Reshaping a nanobody against a HicB family antitoxin

The surface this nanobody covered had two main parts: the exposed edge of a beta strand, led into by an acidic loop, and the face of a neighbouring helix carrying both charged and hydrophobic side chains. It belonged to a HicB family antitoxin from Eubacteriales, and the sequence used may be just one domain of that protein. Nothing was measured experimentally, so all structures and binding effects here are computational predictions.

Target sequence: MKNSDLLHYKGYTARPEYSVEDRVFYGTILGIDDMVDFQSESAKDLEEQFHKAVDDYLKFCAEIGKEPQKKYSGLFNVRIPPELHRELSLLAQAEGISLNKAVEQAIRTMVQS

Starting nanobody: EVQLVESGGGLVEAGGSLRLSCVASGLTFSDYYMAWFRQVPGQEREFVSHITDDGFITYYADSVKGRFTISRDNAKNAMYLQMNELKPDDTAVYYCAALLAEDDDEYVPGKIDFWGQGTQVTVSS

Predicted complex (target, then binder):
């Protein structure tokens, strides 16, 4: 999923789509277990509808006493080739940073592209 | 006097479908966001689904997403909940709720303005 294909607002993301059947532009907030959908009759207004959907989600969660979902603790498991693990560990050592910091830098480069 | 009247509840076998309706009177329906909640006796009321005043934004709790569809018809002062693939865990009293639509900057937690009396949904296994 390319970052350039996504809408971003207040730490939430969505991918714009078009429904031929319903003749509307739409999207769904990504990265949460609940489902929040938004739509627009024009591509021009879809990003505004996304912003409204995020704001509505946050406000309604507060209204009903529910914690807004943003389920990225920063902790996750990865499985990579042993050779890459070794190379990154050596690079981190050479730069005087932790392996975790090196992974963070690599991820930052990928998501900012 | 504002009234929200739910209908369409009943007994249905697991895997079946029901369509709930909520008809509003005594308010300007198009000014209100609408929601469905449900409650099992002895438990706290649980959020099910929510729809904005123009219908362009919908929100579903994880437990019902993909199975339930909320909709509204402002010309009929009505909101609907199409419930498909029903499970015994969906058994509850379902309540219609209304809250006045506000600018994004004027949010006040705990502000459900009106509640319906509820309709019973029972899903047998």
């Amino acid at each position: 999923m390319k970052n350039s294909d996504l809408l971003h607002y207040k730490g939430y993301t969505a991918r714009p789509e078009y429904s031929v059947e319903d003749r509307v532009f739409y999207g769904t907030i990504l990265g949460i277990d609940d489902m929040v959908d938004f739509q627009s009759e024009s591509a021009k207004d879809l990003e505004e509808q996304f912003h409204k959907a995020v704001d509505d989600y946050l406000k309604f969660c507060a209204e009903i006493g529910k914690e807004p979902q943003k389920k990225y603790s920063g902790l996750f498991n990865v499985r990579i080739p042993p050779e890459l693990h070794r190379e990154l560990s050596l690079l981190a050592q050479a730069e005087g940073i932790s392996l975790n910091k090196a992974v963070e830098q690599a991820i930052r480069t990928m998501v900012q592209s | 006097e504002v009234q929200l009247v739910e209908s369409g509840g009943g007994l249905v076998e697991a895997g079946g479908s029901l369509r709930l309706s909520c008809v509003a009177s005594g308010l300007t329906f198009s000014d209100y966001y609408m929601a469905w909640f449900r409650q099992v006796p002895g438990q706290e009321r649980e959020f099910v689904s929510h729809i904005t005043d123009d219908g362009f934004i919908t929100y579903y709790a994880d437990s019902v997403k993909g199975r339930f569809t909320i909709s509204r018809d402002n010309a009929k002062n009505a909101m609907y909940l199409q419930m498909n693939e029903l499970k015994p865990d969906d058994t509850a009293v379902y309540y219609c709720a209304a809250l006045l639509a506000e600018d994004d900057d004027e949010y006040v937690p705990g502000k459900i303005d009106f509640w319906g009396q509820g309709t019973q949904v029972t899903v047998s296994s």

Residues are numbered sequentially along each chain, without an antibody numbering scheme. In the starting model, binder F56, T58 and Y60 made backbone hydrogen bonds along the target strand, to Q39, D37 and M35. Binder F37, F47, H50, Y59 and L99 gathered around F60 on the target helix, while CDR3 reached target K59, A62 and E63. A script chose the replacements, all in the binder, and each variant was built on and compared with the best design so far, called the working design.

The first variant was Y107W in CDR3, where the tyrosine rested against target K59 and A62 and hydrogen bonded to the K59 backbone. It was predicted to bind far worse. The model gave no reliable placement for the complex, so new contacts could not be read. The larger indole may have fitted poorly against the helix, or been unable to reproduce the tyrosine's hydrogen bond.

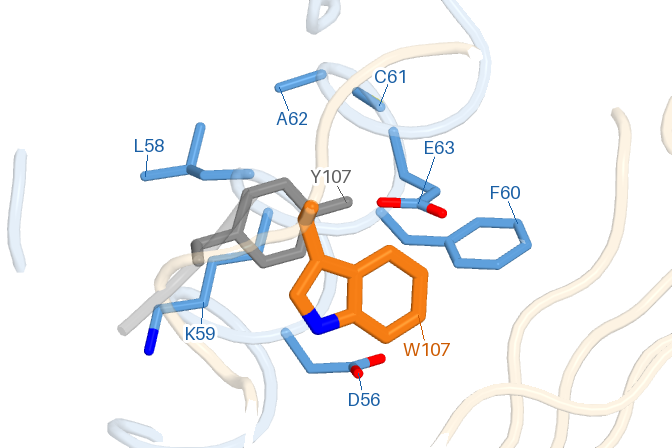
Y107W near target K59, A62 and E63, laid onto the earlier design's pose, with the old side chain gray, the new one orange and target residues blue. Throughout, dashed lines are the polar contacts of just the one model drawn; a bond that most other predictions lack is treated as absent in the text.

F56L changed a CDR2 residue that touched target Q39 and paired with it backbone to backbone. Computed binding went up, and this became the working design. Leucine kept both interactions, so the contacts did not explain the gain. Perhaps a smaller, flexible side chain sat more easily on the strand edge.

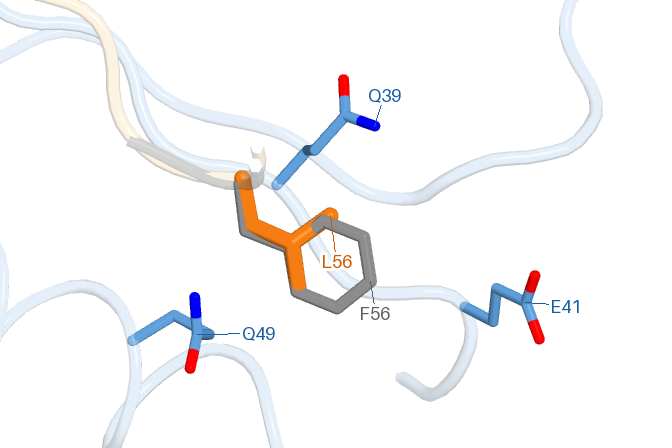
F56L beside target Q39, E41 and Q49.

Y33D/L56F restored the phenylalanine beside target Q39 and replaced a CDR1 tyrosine that only grazed target K52 and D56. The pair was predicted to be neutral and was not kept. Binder F56 now also reached target Q49, and binder A35 and Y59 gained contacts with target F60 and C61, respectively. However, the new aspartate lay close to target D56, and repulsion between them may have offset the added contact.

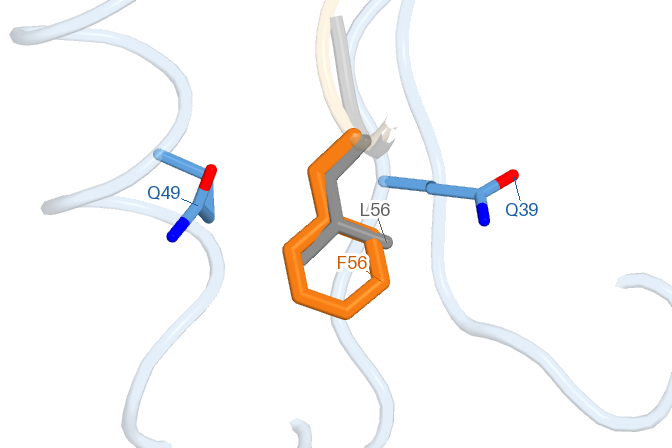
L56F beside target Q39 and Q49.

E102T altered a CDR3 glutamate that had no consistent contact with the target. Computed binding stayed about level, so the glutamate remained. The threonine made a backbone hydrogen bond to target K59, and binder Y107 gained contact with target A62, but these additions at the rim apparently counted for little.

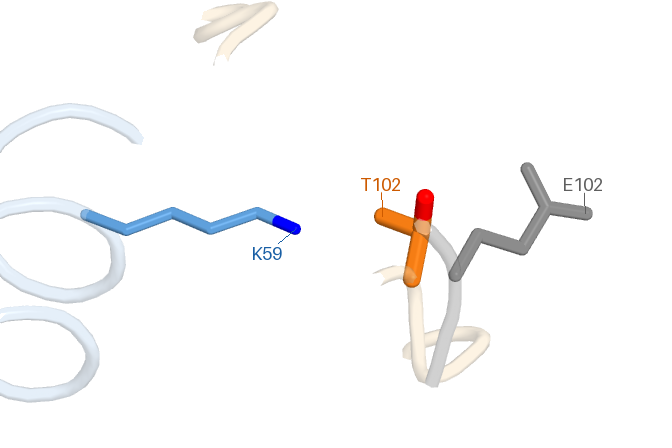
E102T near target K59.

In A35G/L56I, the binder gave up a CDR1 alanine that brushed target F60 and the leucine against target Q39. This was expected to hurt badly, and no dependable pose emerged. Glycine could have loosened the nanobody's fold, or isoleucine's branch next to the backbone could have suited the site poorly. The variant could not separate these possibilities.

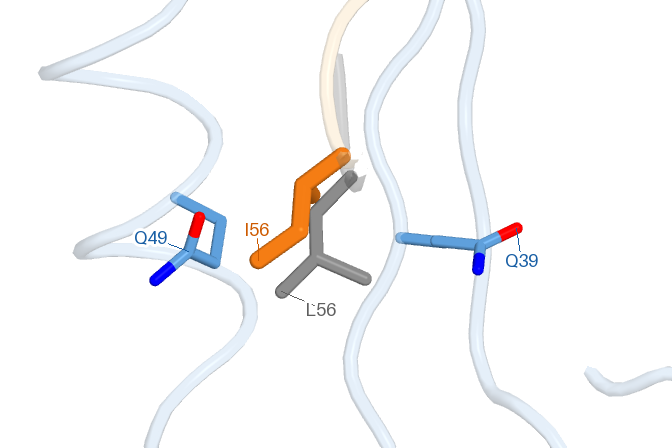
L56I beside target Q39 and Q49.

L56S/G110I again changed the leucine at target Q39, together with a CDR3 glycine in slight contact with target E63. The prediction was strongly deleterious, with the binder's position left uncertain. Serine offered less surface to the strand, while isoleucine added bulk where the loop may have needed glycine's flexibility. Either could have contributed.

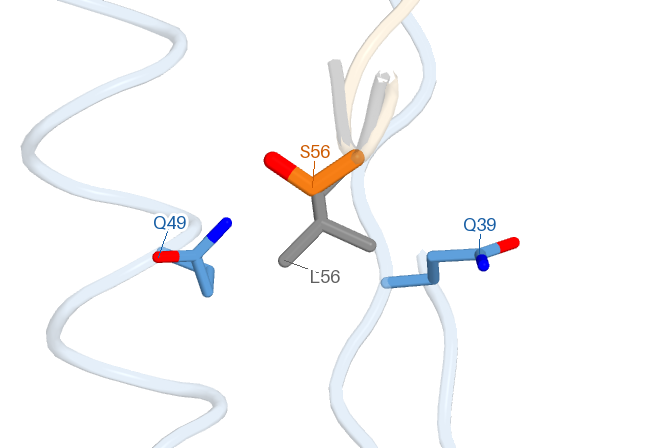
L56S near target Q39 and Q49, laid onto the earlier design's pose.

A35I/D104E lengthened two side chains with only marginal contacts, the alanine near target F60 and the CDR3 aspartate near target K59. Predicted binding hardly moved, and neither was retained. The isoleucine settled against target F60 and binder Y107 regained its hydrogen bond to the target K59 backbone, but the glutamate found no steady partner. There seemed to be room at binder position 35, without a clear reward for filling it.

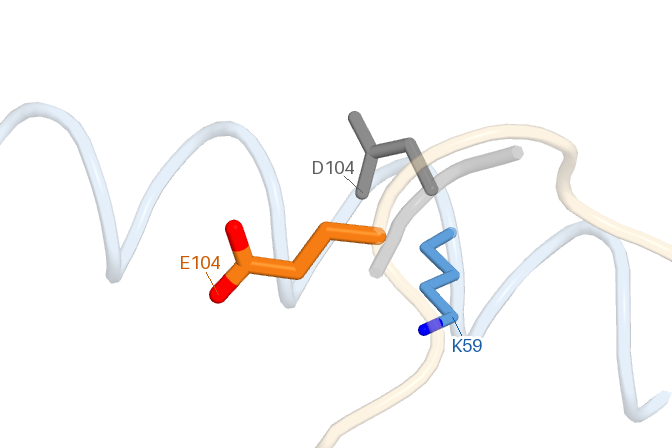
D104E near target K59.

D104N then removed the charge from that same aspartate at the fringe of target K59. It was expected neither to help nor to hurt, leaving the working design unchanged. Asparagine stayed in equally light contact, suggesting that a negative charge here contributed little.

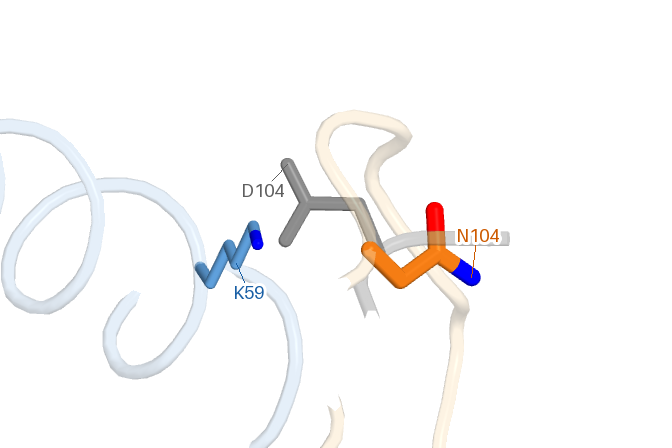
D104N near target K59.

Y59R/D104E combined the glutamate near target K59 with a change in CDR2. Binder Y59 had hydrogen bonded to target D34 and lain against target D34, V36, Y57 and F60. Computed binding fell steeply, and the complex could not be placed with confidence. Since D104E had already appeared in a neutral variant, Y59R was the likelier cause. Arginine might complement an aspartate, but it would be a poor substitute for a ring among hydrophobic neighbours.

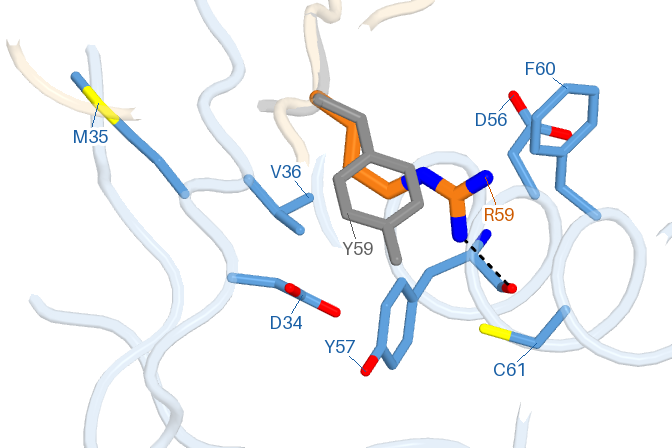
Y59R among target D34, V36, Y57 and F60.

Y59Q changed that tyrosine, between the target's loop, strand and helix, on its own. The variant was predicted to bind much worse. Glutamine still touched target V36 and Y57 and hydrogen bonded to target D56, but it lost target D34 and F60. New contacts elsewhere, including a salt bridge from binder E102 to target K59, did not compensate. The tyrosine's value probably lay in filling a hydrophobic space while also reaching a polar partner.

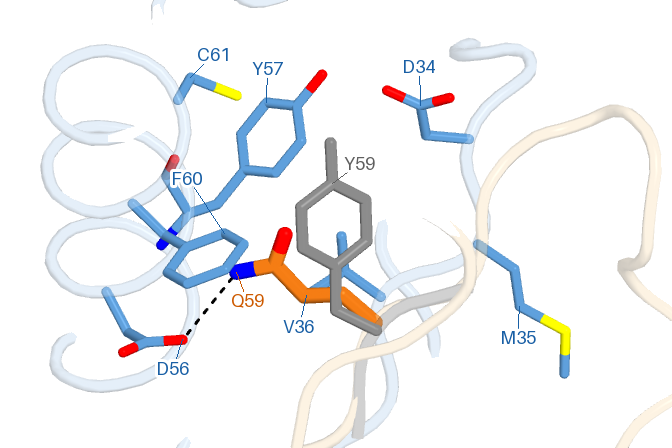
Y59Q among target D34, V36, D56, Y57 and F60.

Y107I/I112V shrank two CDR3 residues, the tyrosine against target K59 and an isoleucine that skimmed target E63. The pair was predicted to be highly deleterious and yielded no trustworthy pose. Alongside Y107W, this hinted that position 107 suited tyrosine's particular shape, although a share for I112V could not be excluded.

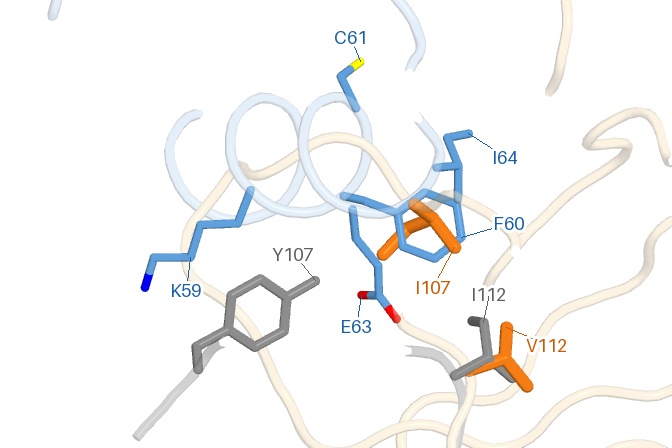
Y107I/I112V near target K59, F60, E63 and I64, laid onto the earlier design's pose.

L56H/L99W replaced the leucine at target Q39 and a CDR3 leucine touching target F60 and E63. Together they were expected to help, and both entered the working design. Histidine preserved the Q39 interactions, while tryptophan contacted F60 but no longer E63. Binder H50 gained contact with target D56, binder Y107 touched target A62, and binder D104 made a backbone hydrogen bond to target K59. A broader ring against F60 may have helped seat CDR3, but neither replacement was tested alone.

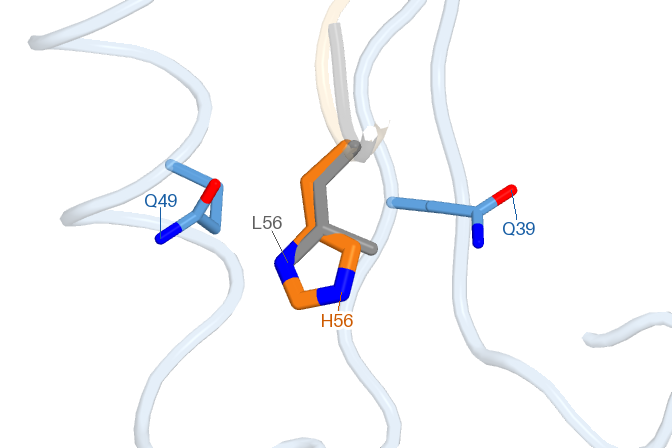
L56H beside target Q39 and Q49.

H56V/D105E changed the new histidine at target Q39 and a CDR3 aspartate in faint contact with target K59. Computed binding went down, and the variant was dropped. Valine kept the Q39 interactions and glutamate remained peripheral, so the contacts offered no explanation. Like isoleucine earlier, valine branches next to the backbone, but both had arrived with a second replacement.

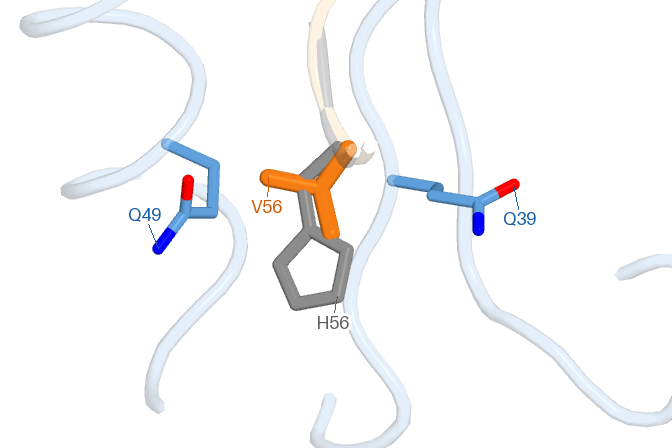
H56V beside target Q39 and Q49.

Y59S/W99L removed two aromatic side chains from around target F60, including the tyrosine that also reached target D34, V36 and Y57. The variant was predicted to bind far worse, with no well-defined complex. Leucine at 99 had supported a clear pose before, which pointed toward the serine, probably too short to span the tyrosine's site.

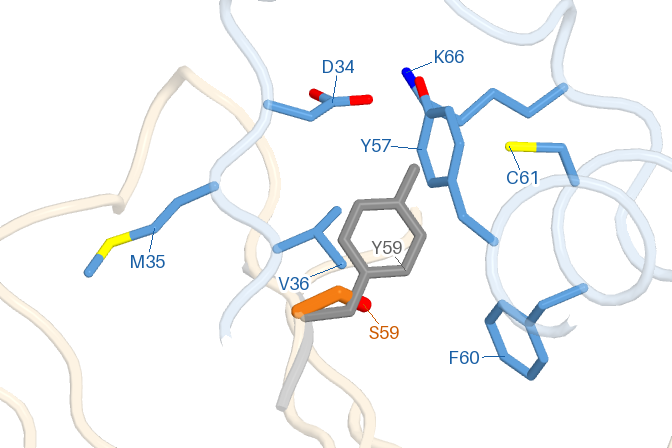
Y59S among target D34, V36, Y57 and F60.

H56G/T58R altered two CDR2 residues whose backbones paired with target Q39 and D37, respectively. The predicted effect was neutral, and the working design stood. Both backbone pairings survived, and the arginine lay against target D37 and formed a salt bridge with it. Glycine, however, lost the side-chain contact with Q39, and binder D104 lost its hydrogen bond to target K59. Gains and losses may have cancelled.

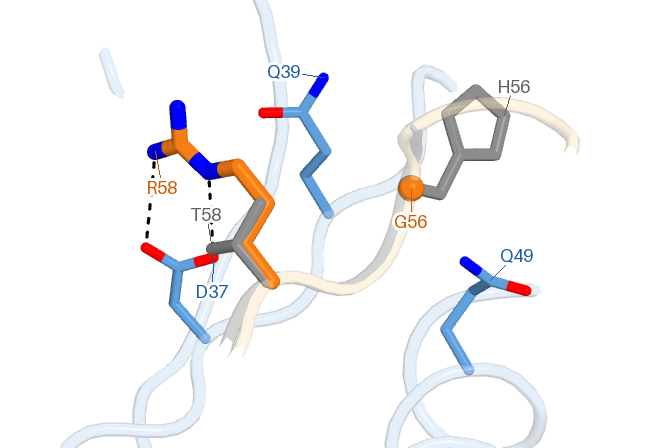
H56G/T58R beside target D37, Q39 and Q49.

T52I/G110S replaced a CDR2 threonine that lightly touched target D56 and the glycine that now made a backbone hydrogen bond to target E63. Computed binding was little changed, and neither was carried forward. Isoleucine reached target K52, but serine only grazed target K59 and E63, and binder Y107 lost contact with target A62. This looked like an even exchange between peripheral contacts.

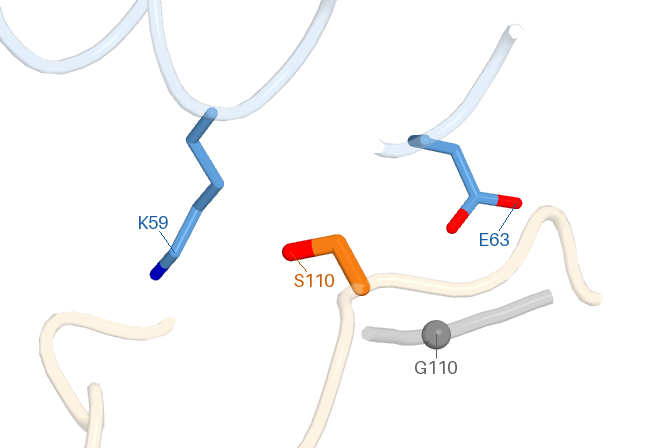
G110S near target K59 and E63.

H56L/T58R returned to the histidine and threonine paired with target Q39 and D37. It was predicted to bind better and became the working design. Arginine again formed the salt bridge to D37, while leucine kept the side-chain contact with Q39. Because this differed from H56G/T58R only at position 56, leucine appeared preferable to glycine there. The salt bridge plausibly helped too, though T58R was never isolated.

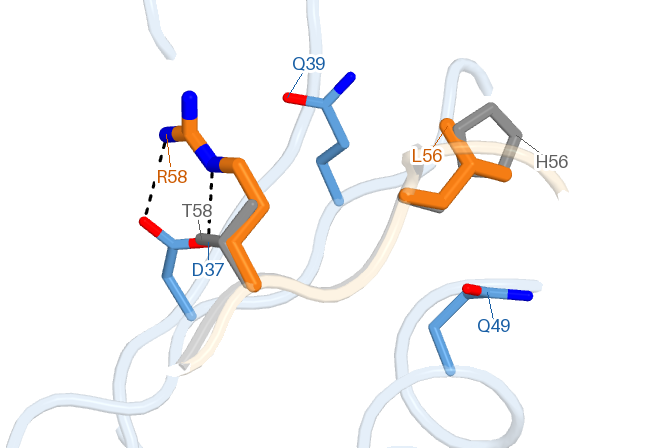
H56L/T58R beside target D37, Q39 and Q49.

T52R/Y59N changed the threonine near target D56 and the tyrosine contacting target D34, V36, Y57 and F60. It was expected to hurt severely and was set aside. Arginine formed a salt bridge with target D56, but asparagine retained only the V36 contact. As with the other replacements of binder Y59, losing the ring and its hydroxyl was the likely problem, and the new charge pair did not rescue it.

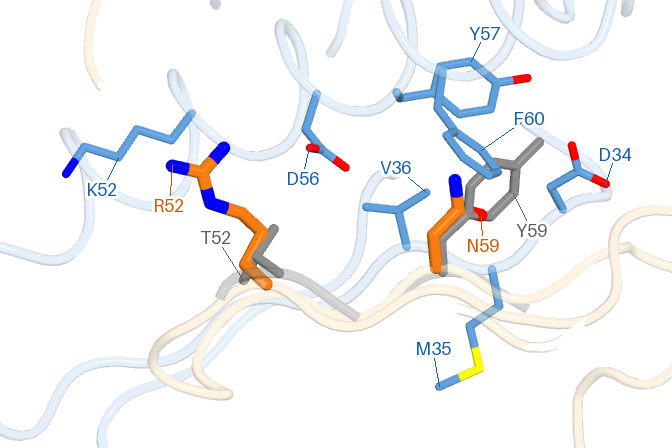
T52R/Y59N near target D34, V36, K52, D56, Y57 and F60.

The best design overall was the one reached with H56L/T58R, which differed from the start by F56L/T58R/L99W. It was predicted to bind far better than the starting nanobody, with a confidently modelled interface.

Final nanobody: EVQLVESGGGLVEAGGSLRLSCVASGLTFSDYYMAWFRQVPGQEREFVSHITDDGLIRYYADSVKGRFTISRDNAKNAMYLQMNELKPDDTAVYYCAAWLAEDDDEYVPGKIDFWGQGTQVTVSS

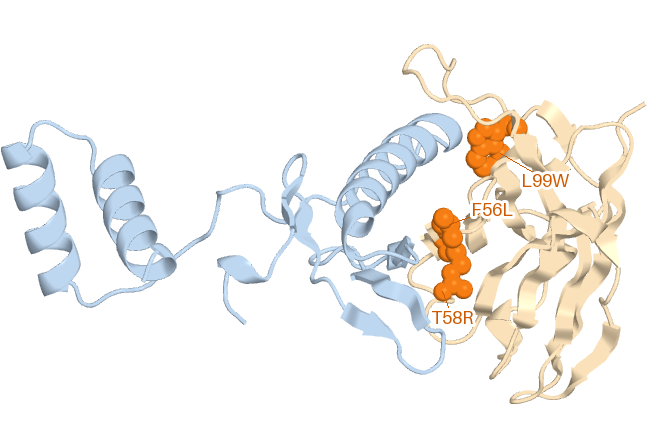
The whole final complex, with the target pale blue, the binder pale orange and side chains that differ from the start as orange spheres.

On this target, the predictions favored a binder that paired with the strand and enclosed F60 on the helix. Binder positions 56, 58 and 60 supplied the backbone pairing, with leucine suiting target Q39 and arginine complementing target D37. Binder Y59 was the clearest requirement, offering a ring to target V36, Y57 and F60 and a hydrogen bond to target D34. Binder F37, F47 and W99 gave target F60 an aromatic surround, and binder H50 hydrogen bonded to target D56, although positions 37, 47 and 50 were never varied. Tyrosine was also favored at binder position 107, beside the helix.

The predictions argued against replacing either of those tyrosines and, more tentatively, against isoleucine, valine or serine at binder position 56. Changes at binder positions 102 and 104 offered little, and extra polar contacts did not make up for losing the aromatic fit between the target's strand and helix.